# Reading a nanobody interface on a DUF402 protein

The surface covered by this nanobody was a stretch of strands and neighboring loops on a DUF402 domain-containing protein from Bifidobacterium. It mixed acidic side chains with aromatic and aliphatic ones. Every structure and binding outcome here was predicted by computer modeling, and none was measured.

Target sequence: MTRFDQTGVTLTKHQNNAALGVNILPDAEMRAYGFTDHVPEEWYLCRKVSEDGTTTLNLTIAKDGSDWVIDVLDEHFLQPYDYQGLLERNPDNGYARAVADECERQYRLLTEAGILTGWHEGMYV

Starting nanobody: QVQLQESGGGLVQPGGSLRLSCAASGLKRYIKIMSWYRQAPGKERELVATTSLYSDTIQYADSVKGRFTISRDNAKNTVSLQMNSLKPEDTAVYYCNLKLFRNGNVSEYWGQGTQVTVSS

Folding the sequences together gives this model.
Amino acid sequence: MTRFDQTGVTLTKHQNNAALGVNILPDAEMRAYGFTDHVPEEWYLCRKVSEDGTTTLNLTIAKDGSDWVIDVLDEHFLQPYDYQGLLERNPDNGYARAVADECERQYRLLTEAGILTGWHEGMYV
Amino acid sequence: QVQLQESGGGLVQPGGSLRLSCAASGLKRYIKIMSWYRQAPGKERELVATTSLYSDTIQYADSVKGRFTISRDNAKNTVSLQMNSLKPEDTAVYYCNLKLFRNGNVSEYWGQGTQVTVSS
Repeated sequence: MTRFDQTGVTLTKHQNNAALGVNILPDAEMRAYGFTDHVPEEWYLCRKVSEDGTTTLNLTIAKDGSDWVIDVLDEHFLQPYDYQGLLERNPDNGYARAVADECERQYRLLTEAGILTGWHEGMYV
Repeated sequence: QVQLQESGGGLVQPGGSLRLSCAASGLKRYIKIMSWYRQAPGKERELVATTSLYSDTIQYADSVKGRFTISRDNAKNTVSLQMNSLKPEDTAVYYCNLKLFRNGNVSEYWGQGTQVTVSS
């Protein structure tokens, strides 16, 4: 199984997050979950979602509640990792499947913590 | 609008040191990766060092490992490149690069470049 399409091209697809929302917990709880605010106006979370540690789930939340961003990145190649598109073309892509499974687990944990809203099982894969 | 401000280039003798700095401004809420590239005359631009402002991922070109150190100041959206044990082969224009990630897309920005000259 490859990390990318058989052509070797990284595929980019917008994840449809229109139904999602985020809640900002008190600072101590955000830090206890694993968020940092080294960029002062933002909470930031990074989680490894591949066994080799090079694919990460990244969430930034503006502290004023105005905006937030989720992206999955291949940090070795410094580019977006589009596991949804890869699985649409080849459902048996083992690397993309493992990333998808771990992203789902992370979304479930964020939902259970009260940080993520509007997510449900299977929403993305 | 996004702007990159580079500083710190100059002329130095072999074995010397320089510190480059790049500050980003105009940023919106994005996942941010900052890098240094360089281009010597007649050669293609090459990656020198990269770091994420949001993770501990740091990468170096083999030719600079052990001599160059990238560091970041997340509060100022600034990265620096400490260049030690400089060699004539390090002579190049050094460029700050910023990648911004949002919604599965990447936007890329370049600084104006700063000259580093290592010469006897």

Residues are numbered sequentially along each chain, without an antibody numbering scheme. At the start, the binder's CDR1 lay mainly over target E42, N58 and T60, its CDR2 reached Y44 and E75, and its CDR3 ran from D67 to P80.

## N105R

Binder N105, in CDR3, only grazed target P80. With arginine there, the predicted verdict was essentially no change in binding.

R105 brushed target L11 and P80, while the pose shifted and binder K32 lost its salt bridge to target E42. The longer side chain apparently found little to hold, and the change was not kept.

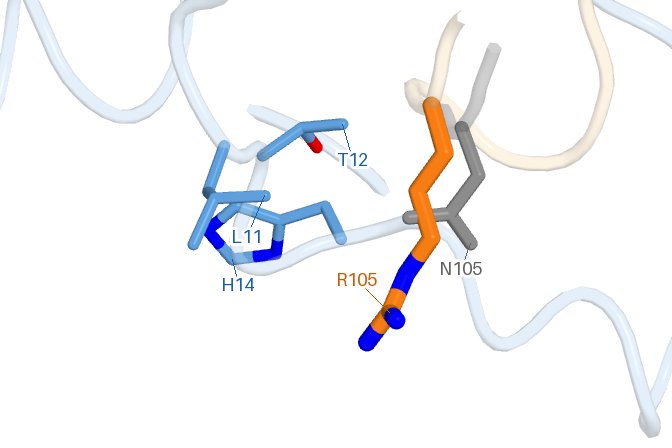
N105R near target L11, T12 and H14, with the old side chain gray, the new one orange and target residues blue. Only one of the repeated predictions is pictured each time, with dashes for its possible hydrogen bonds; the text follows the consensus of the predictions, so the two can differ.

## F101L

Binder F101, in CDR3, nestled against target L73, L78, Q79 and P80. Predicted binding strength for the leucine mutant was lower than for the starting design.

L101 reached L73 and P80 but no longer L78 or Q79. Leucine is also hydrophobic, but probably covered this patch less fully than a broad ring. Phenylalanine stayed.

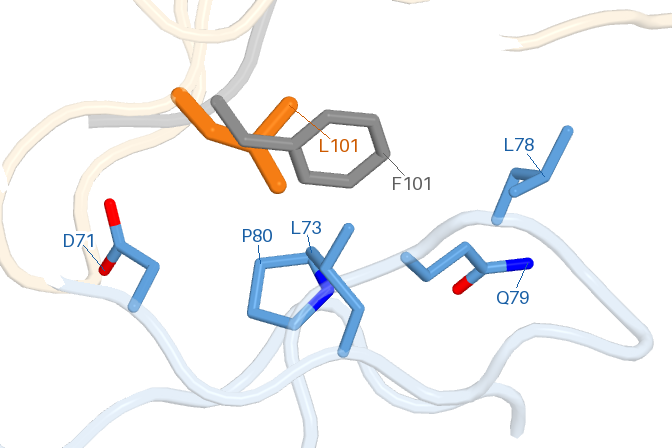
F101L beside target L73, L78, Q79 and P80.

## S52F/R102L/N103D

Binder S52, in CDR2, had no lasting target contact. In CDR3, R102 formed a salt bridge with target D67 and leaned on V69, and both R102 and N103 hydrogen-bonded to D71 through their backbones. After these changes, the modeled binder held on more loosely than the starting design.

F52 gained contact with target E75 and L78, but L102 and D103 merely skimmed L11 and Q15. The loop's backbone bonds to D71 disappeared, including that of G104. Making CDR3 more negative beside acidic residues may have displaced it, though no single change could be blamed. None was kept.

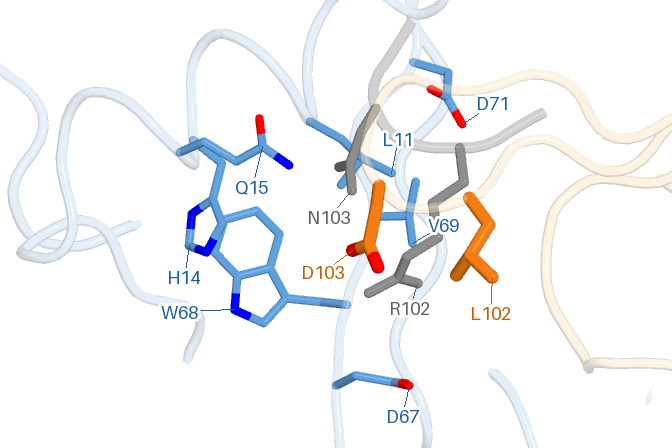
R102L and N103D near target L11, Q15, D67, V69 and D71.

## I31V

Binder I31, in CDR1, rested against target N58, T60 and L73. The valine mutant was predicted to perform on par with the starting design.

The shorter V31 made no persistent target contact, suggesting that the isoleucine's packing contributed little. I31 was retained.

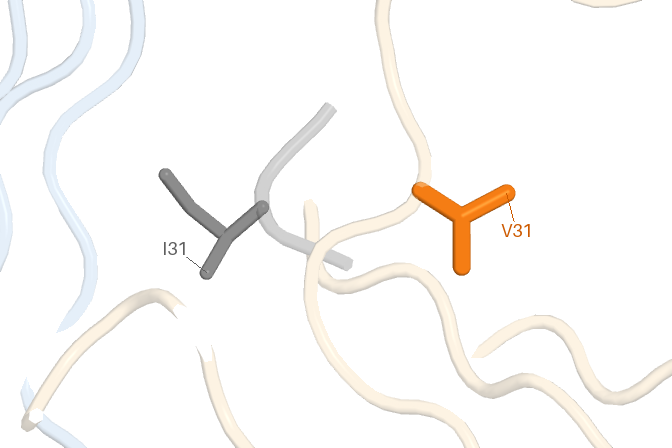
I31V, with the old binder laid onto the new pose and no target residue close enough to draw.

## Y54N

Binder Y54, in CDR2, touched target V39, Y44 and T60 and hydrogen-bonded to E42. With asparagine in its place, the binder was expected to outbind the starting design.

N54 kept only the contact with Y44, so the contacts did not explain the gain. Perhaps a small polar residue fitted more easily here than a bulky ring. This mutant became the best design so far.

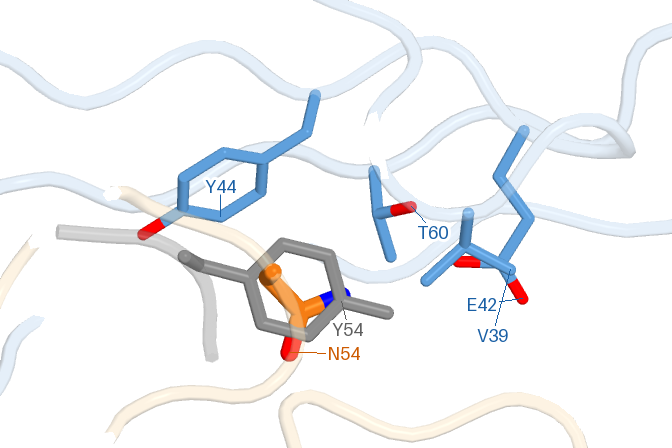
Y54N among target V39, E42, Y44 and T60.

## I33L/L53Y/V106T

Binder I33 (CDR1) lay against target L78, L53 (CDR2) grazed H38 and V39, and V106 (CDR3) sat on P80. When all were changed together, the predicted verdict was severe impairment.

L33 still met L78, but T106 hardly reached P80. Y53 settled against target Y44, while binder N54 lost that contact and K32 lost its salt bridge. Crowding in CDR2 or added polarity beside P80 could have contributed, but the effects were inseparable. The set was dropped.

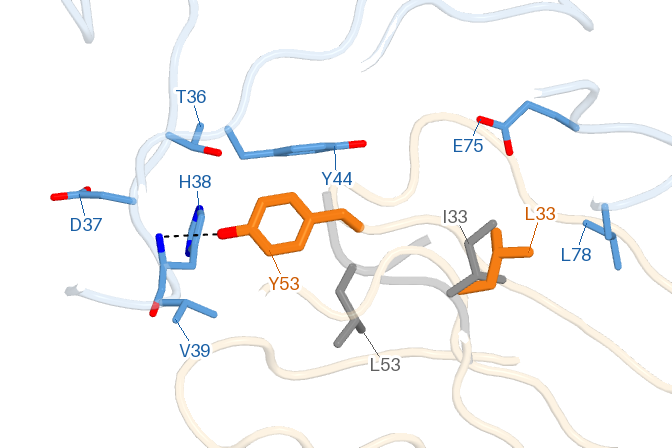
I33L and L53Y near target H38, V39, Y44 and L78, with the old binder laid onto the new pose.

## F101K

Binder F101 still covered target L73, L78, Q79 and P80. Computed binding strength for the lysine mutant fell far below that of the best design so far.

The model could not place this binder reliably, so its contacts were unknown. Lysine would have put a charge on a largely nonpolar patch, a likely cost on top of losing the ring. It was rejected.

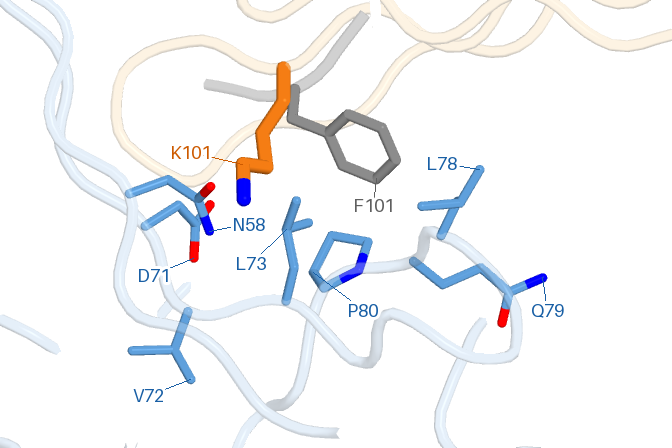
F101K, in an uncertain pose, near target L73, L78, Q79 and P80.

## V106Y

Binder V106 rested on target P80. After the change to tyrosine, the binder was predicted to hold on much more loosely than the best design so far.

Y106 touched both P80 and L11, while binder Q59 lost its hydrogen bond to the backbone of target E75. These contacts hardly accounted for so large a drop, although the ring may have been too bulky. Valine stayed.

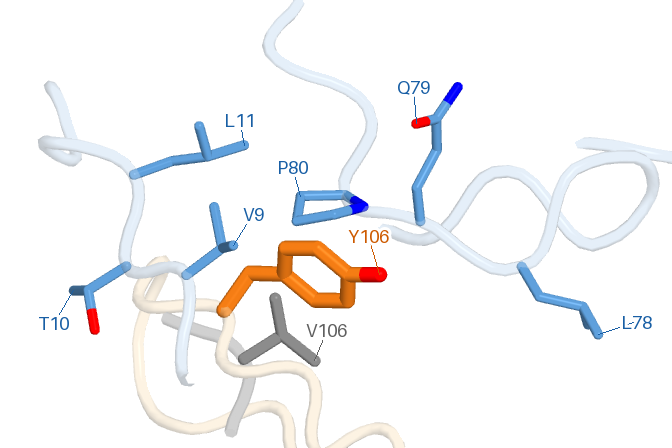
V106Y near target L11, Q79 and P80.

## R102H

Binder R102 paired with target D67 and leaned on V69. In the model, the histidine mutant performed on par with the best design so far.

H102 gave up those contacts but made a backbone hydrogen bond to D71. Binder N103 also bonded to the backbone of target I70, and CDR1 gained contacts with T60 and V69. These may have offset the lost salt bridge. Arginine was retained.

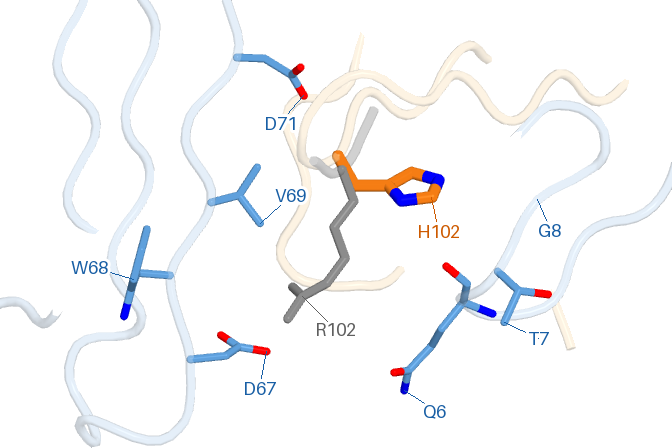
R102H near target D67, V69 and D71.

## K32Y

Binder K32, in CDR1, formed a salt bridge with target E42. With tyrosine there, the binder was expected to track the best design so far closely.

Y32 found no regular partner. The salt bridge therefore seemed dispensable, perhaps because exposed charges interact almost as well with water. The change was not carried forward.

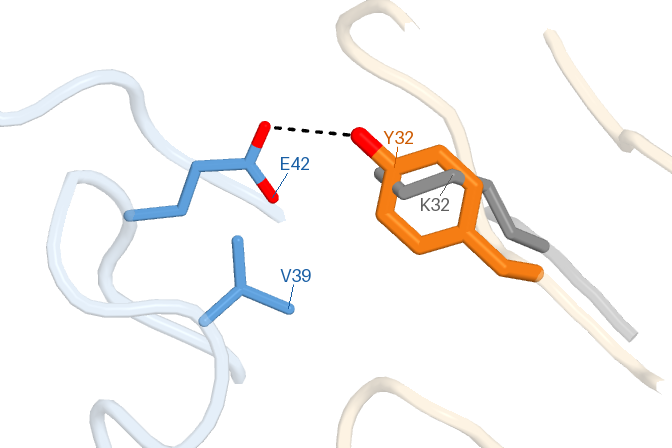
K32Y near target V39 and E42.

## F101L on the Y54N design

Binder F101 spanned target L73, L78, Q79 and P80 in this design too. When leucine was introduced, the predicted verdict was impairment.

L101 again missed L78 and Q79. The repeated loss supported the idea that this patch needed the ring's breadth, and F101 remained.

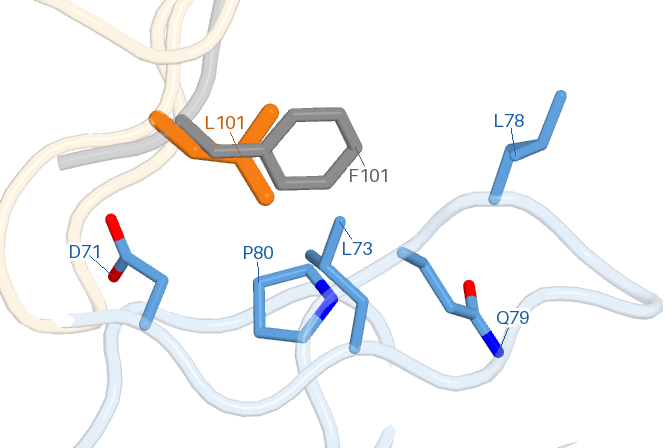
F101L on the Y54N design, beside target L73, L78, Q79 and P80.

## S55W

Binder S55, in CDR2, touched target Y44. Predicted binding strength for the tryptophan mutant was level with the best design so far.

W55 made no sustained target contact. Binder T57 gained a hydrogen bond to target E75, while N74 lost one to the backbone of H38, possibly an even trade. Tryptophan was not kept.

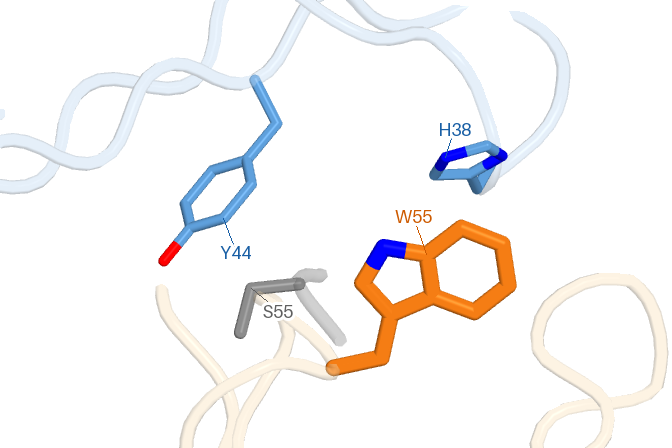
S55W near target H38 and Y44.

## R29N

Binder R29, in CDR1, lay along target E42, A62 and D67 without forming a salt bridge. After the change to asparagine, the modeled binder held on more tightly than the best design so far.

N29 stayed against D67 and hydrogen-bonded to its backbone and to T60. A short amide probably suited these strands better than a long, flexible cation. R29N joined Y54N in the best design so far.

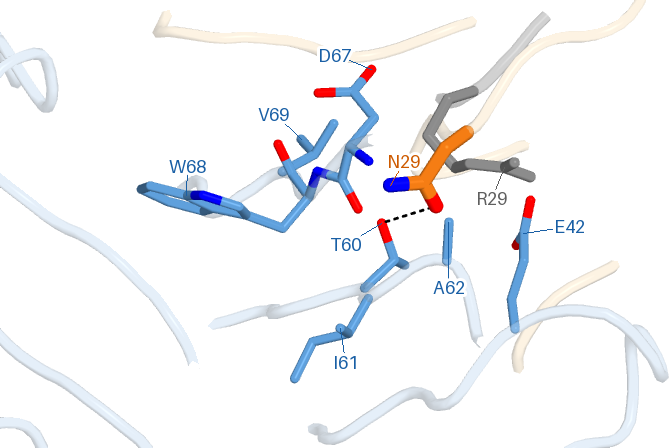
R29N among target E42, T60, A62 and D67.

## Y30H/S55G/Q59Y

Binder Y30 (CDR1) skimmed target E42, T60 and V69. In CDR2, S55 touched Y44, and Q59 by now only grazed E75. The combined mutant was predicted to perform better than the best design so far.

H30 kept the same light contacts, G55 brushed H38 and Y44, and Y59 had no consistent partner. The gains appeared elsewhere: binder N54 hydrogen-bonded to target E42, and N103 to the backbone of I70. The loops may have settled more favorably, but no one change could be credited. All were carried forward.

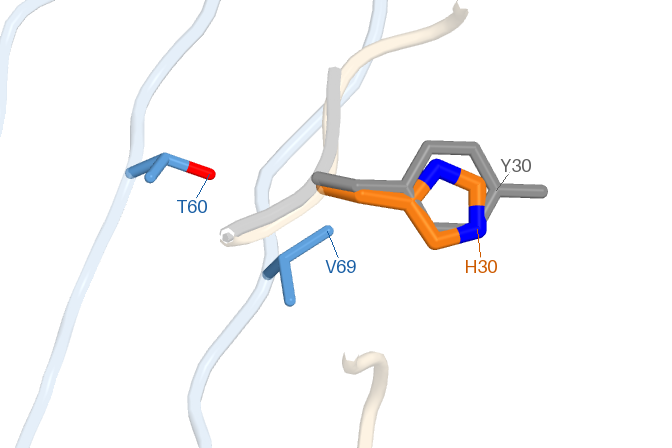
Y30H near target T60 and V69.

## D56F

Binder D56, in CDR2, hydrogen-bonded to target H38. With phenylalanine there, the binder was expected to underperform the best design so far.

F56 lay against H38 but could not replace the hydrogen bond. Binder R72 also lost contact with H38, and K99 with L78. This histidine seemed to prefer a small polar partner, so D56 stayed.

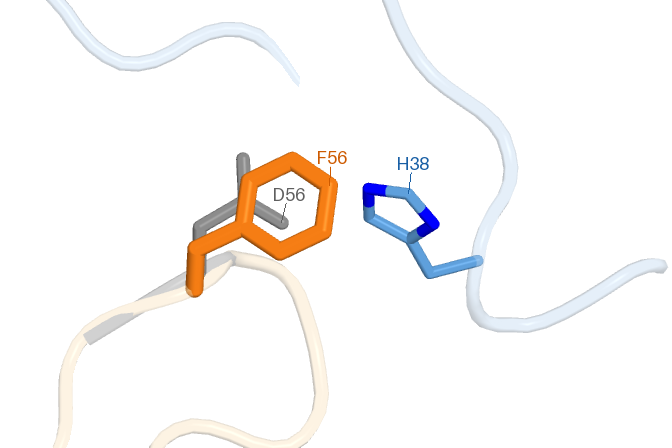
D56F beside target H38.

## What this target wants from a binder

The best design overall carried R29N/Y30H/Y54N/S55G/Q59Y. Its interface was modeled with confidence, and it was predicted to bind far better than the starting nanobody.

Final sequence: QVQLQESGGGLVQPGGSLRLSCAASGLKNHIKIMSWYRQAPGKERELVATTSLNGDTIYYADSVKGRFTISRDNAKNTVSLQMNSLKPEDTAVYYCNLKLFRNGNVSEYWGQGTQVTVSS

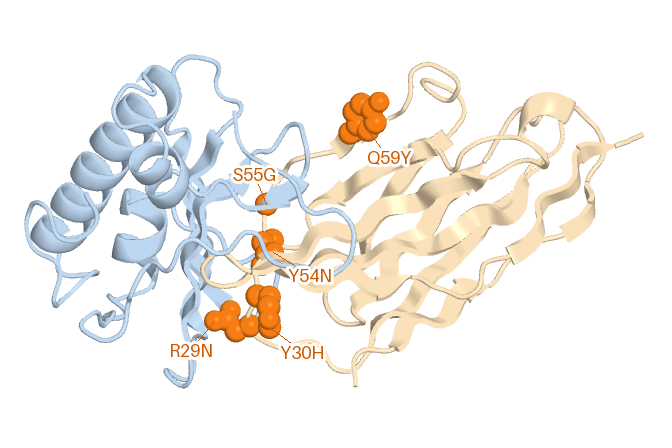
The final complex, with the target pale blue, the binder pale orange and side chains that differ from the start as orange spheres.

The predictions favored a broad aromatic ring at binder position 101, over target L73, L78, Q79 and P80, with a compact nonpolar valine at 106 beside it. Elsewhere they favored short hydrogen-bonding side chains: N29 at target T60, N54 at E42 and Y44, and D56 at H38. Binder N103 and G104 tied CDR3 to target I70 and D71, while the salt bridges from K32 and R102 could each be given up at little predicted cost.

The predictions argued against a smaller or charged residue at 101, and against bulky rings at 56 or 106. They also suggested caution with changes that pull the CDR3 backbone away from the target strand.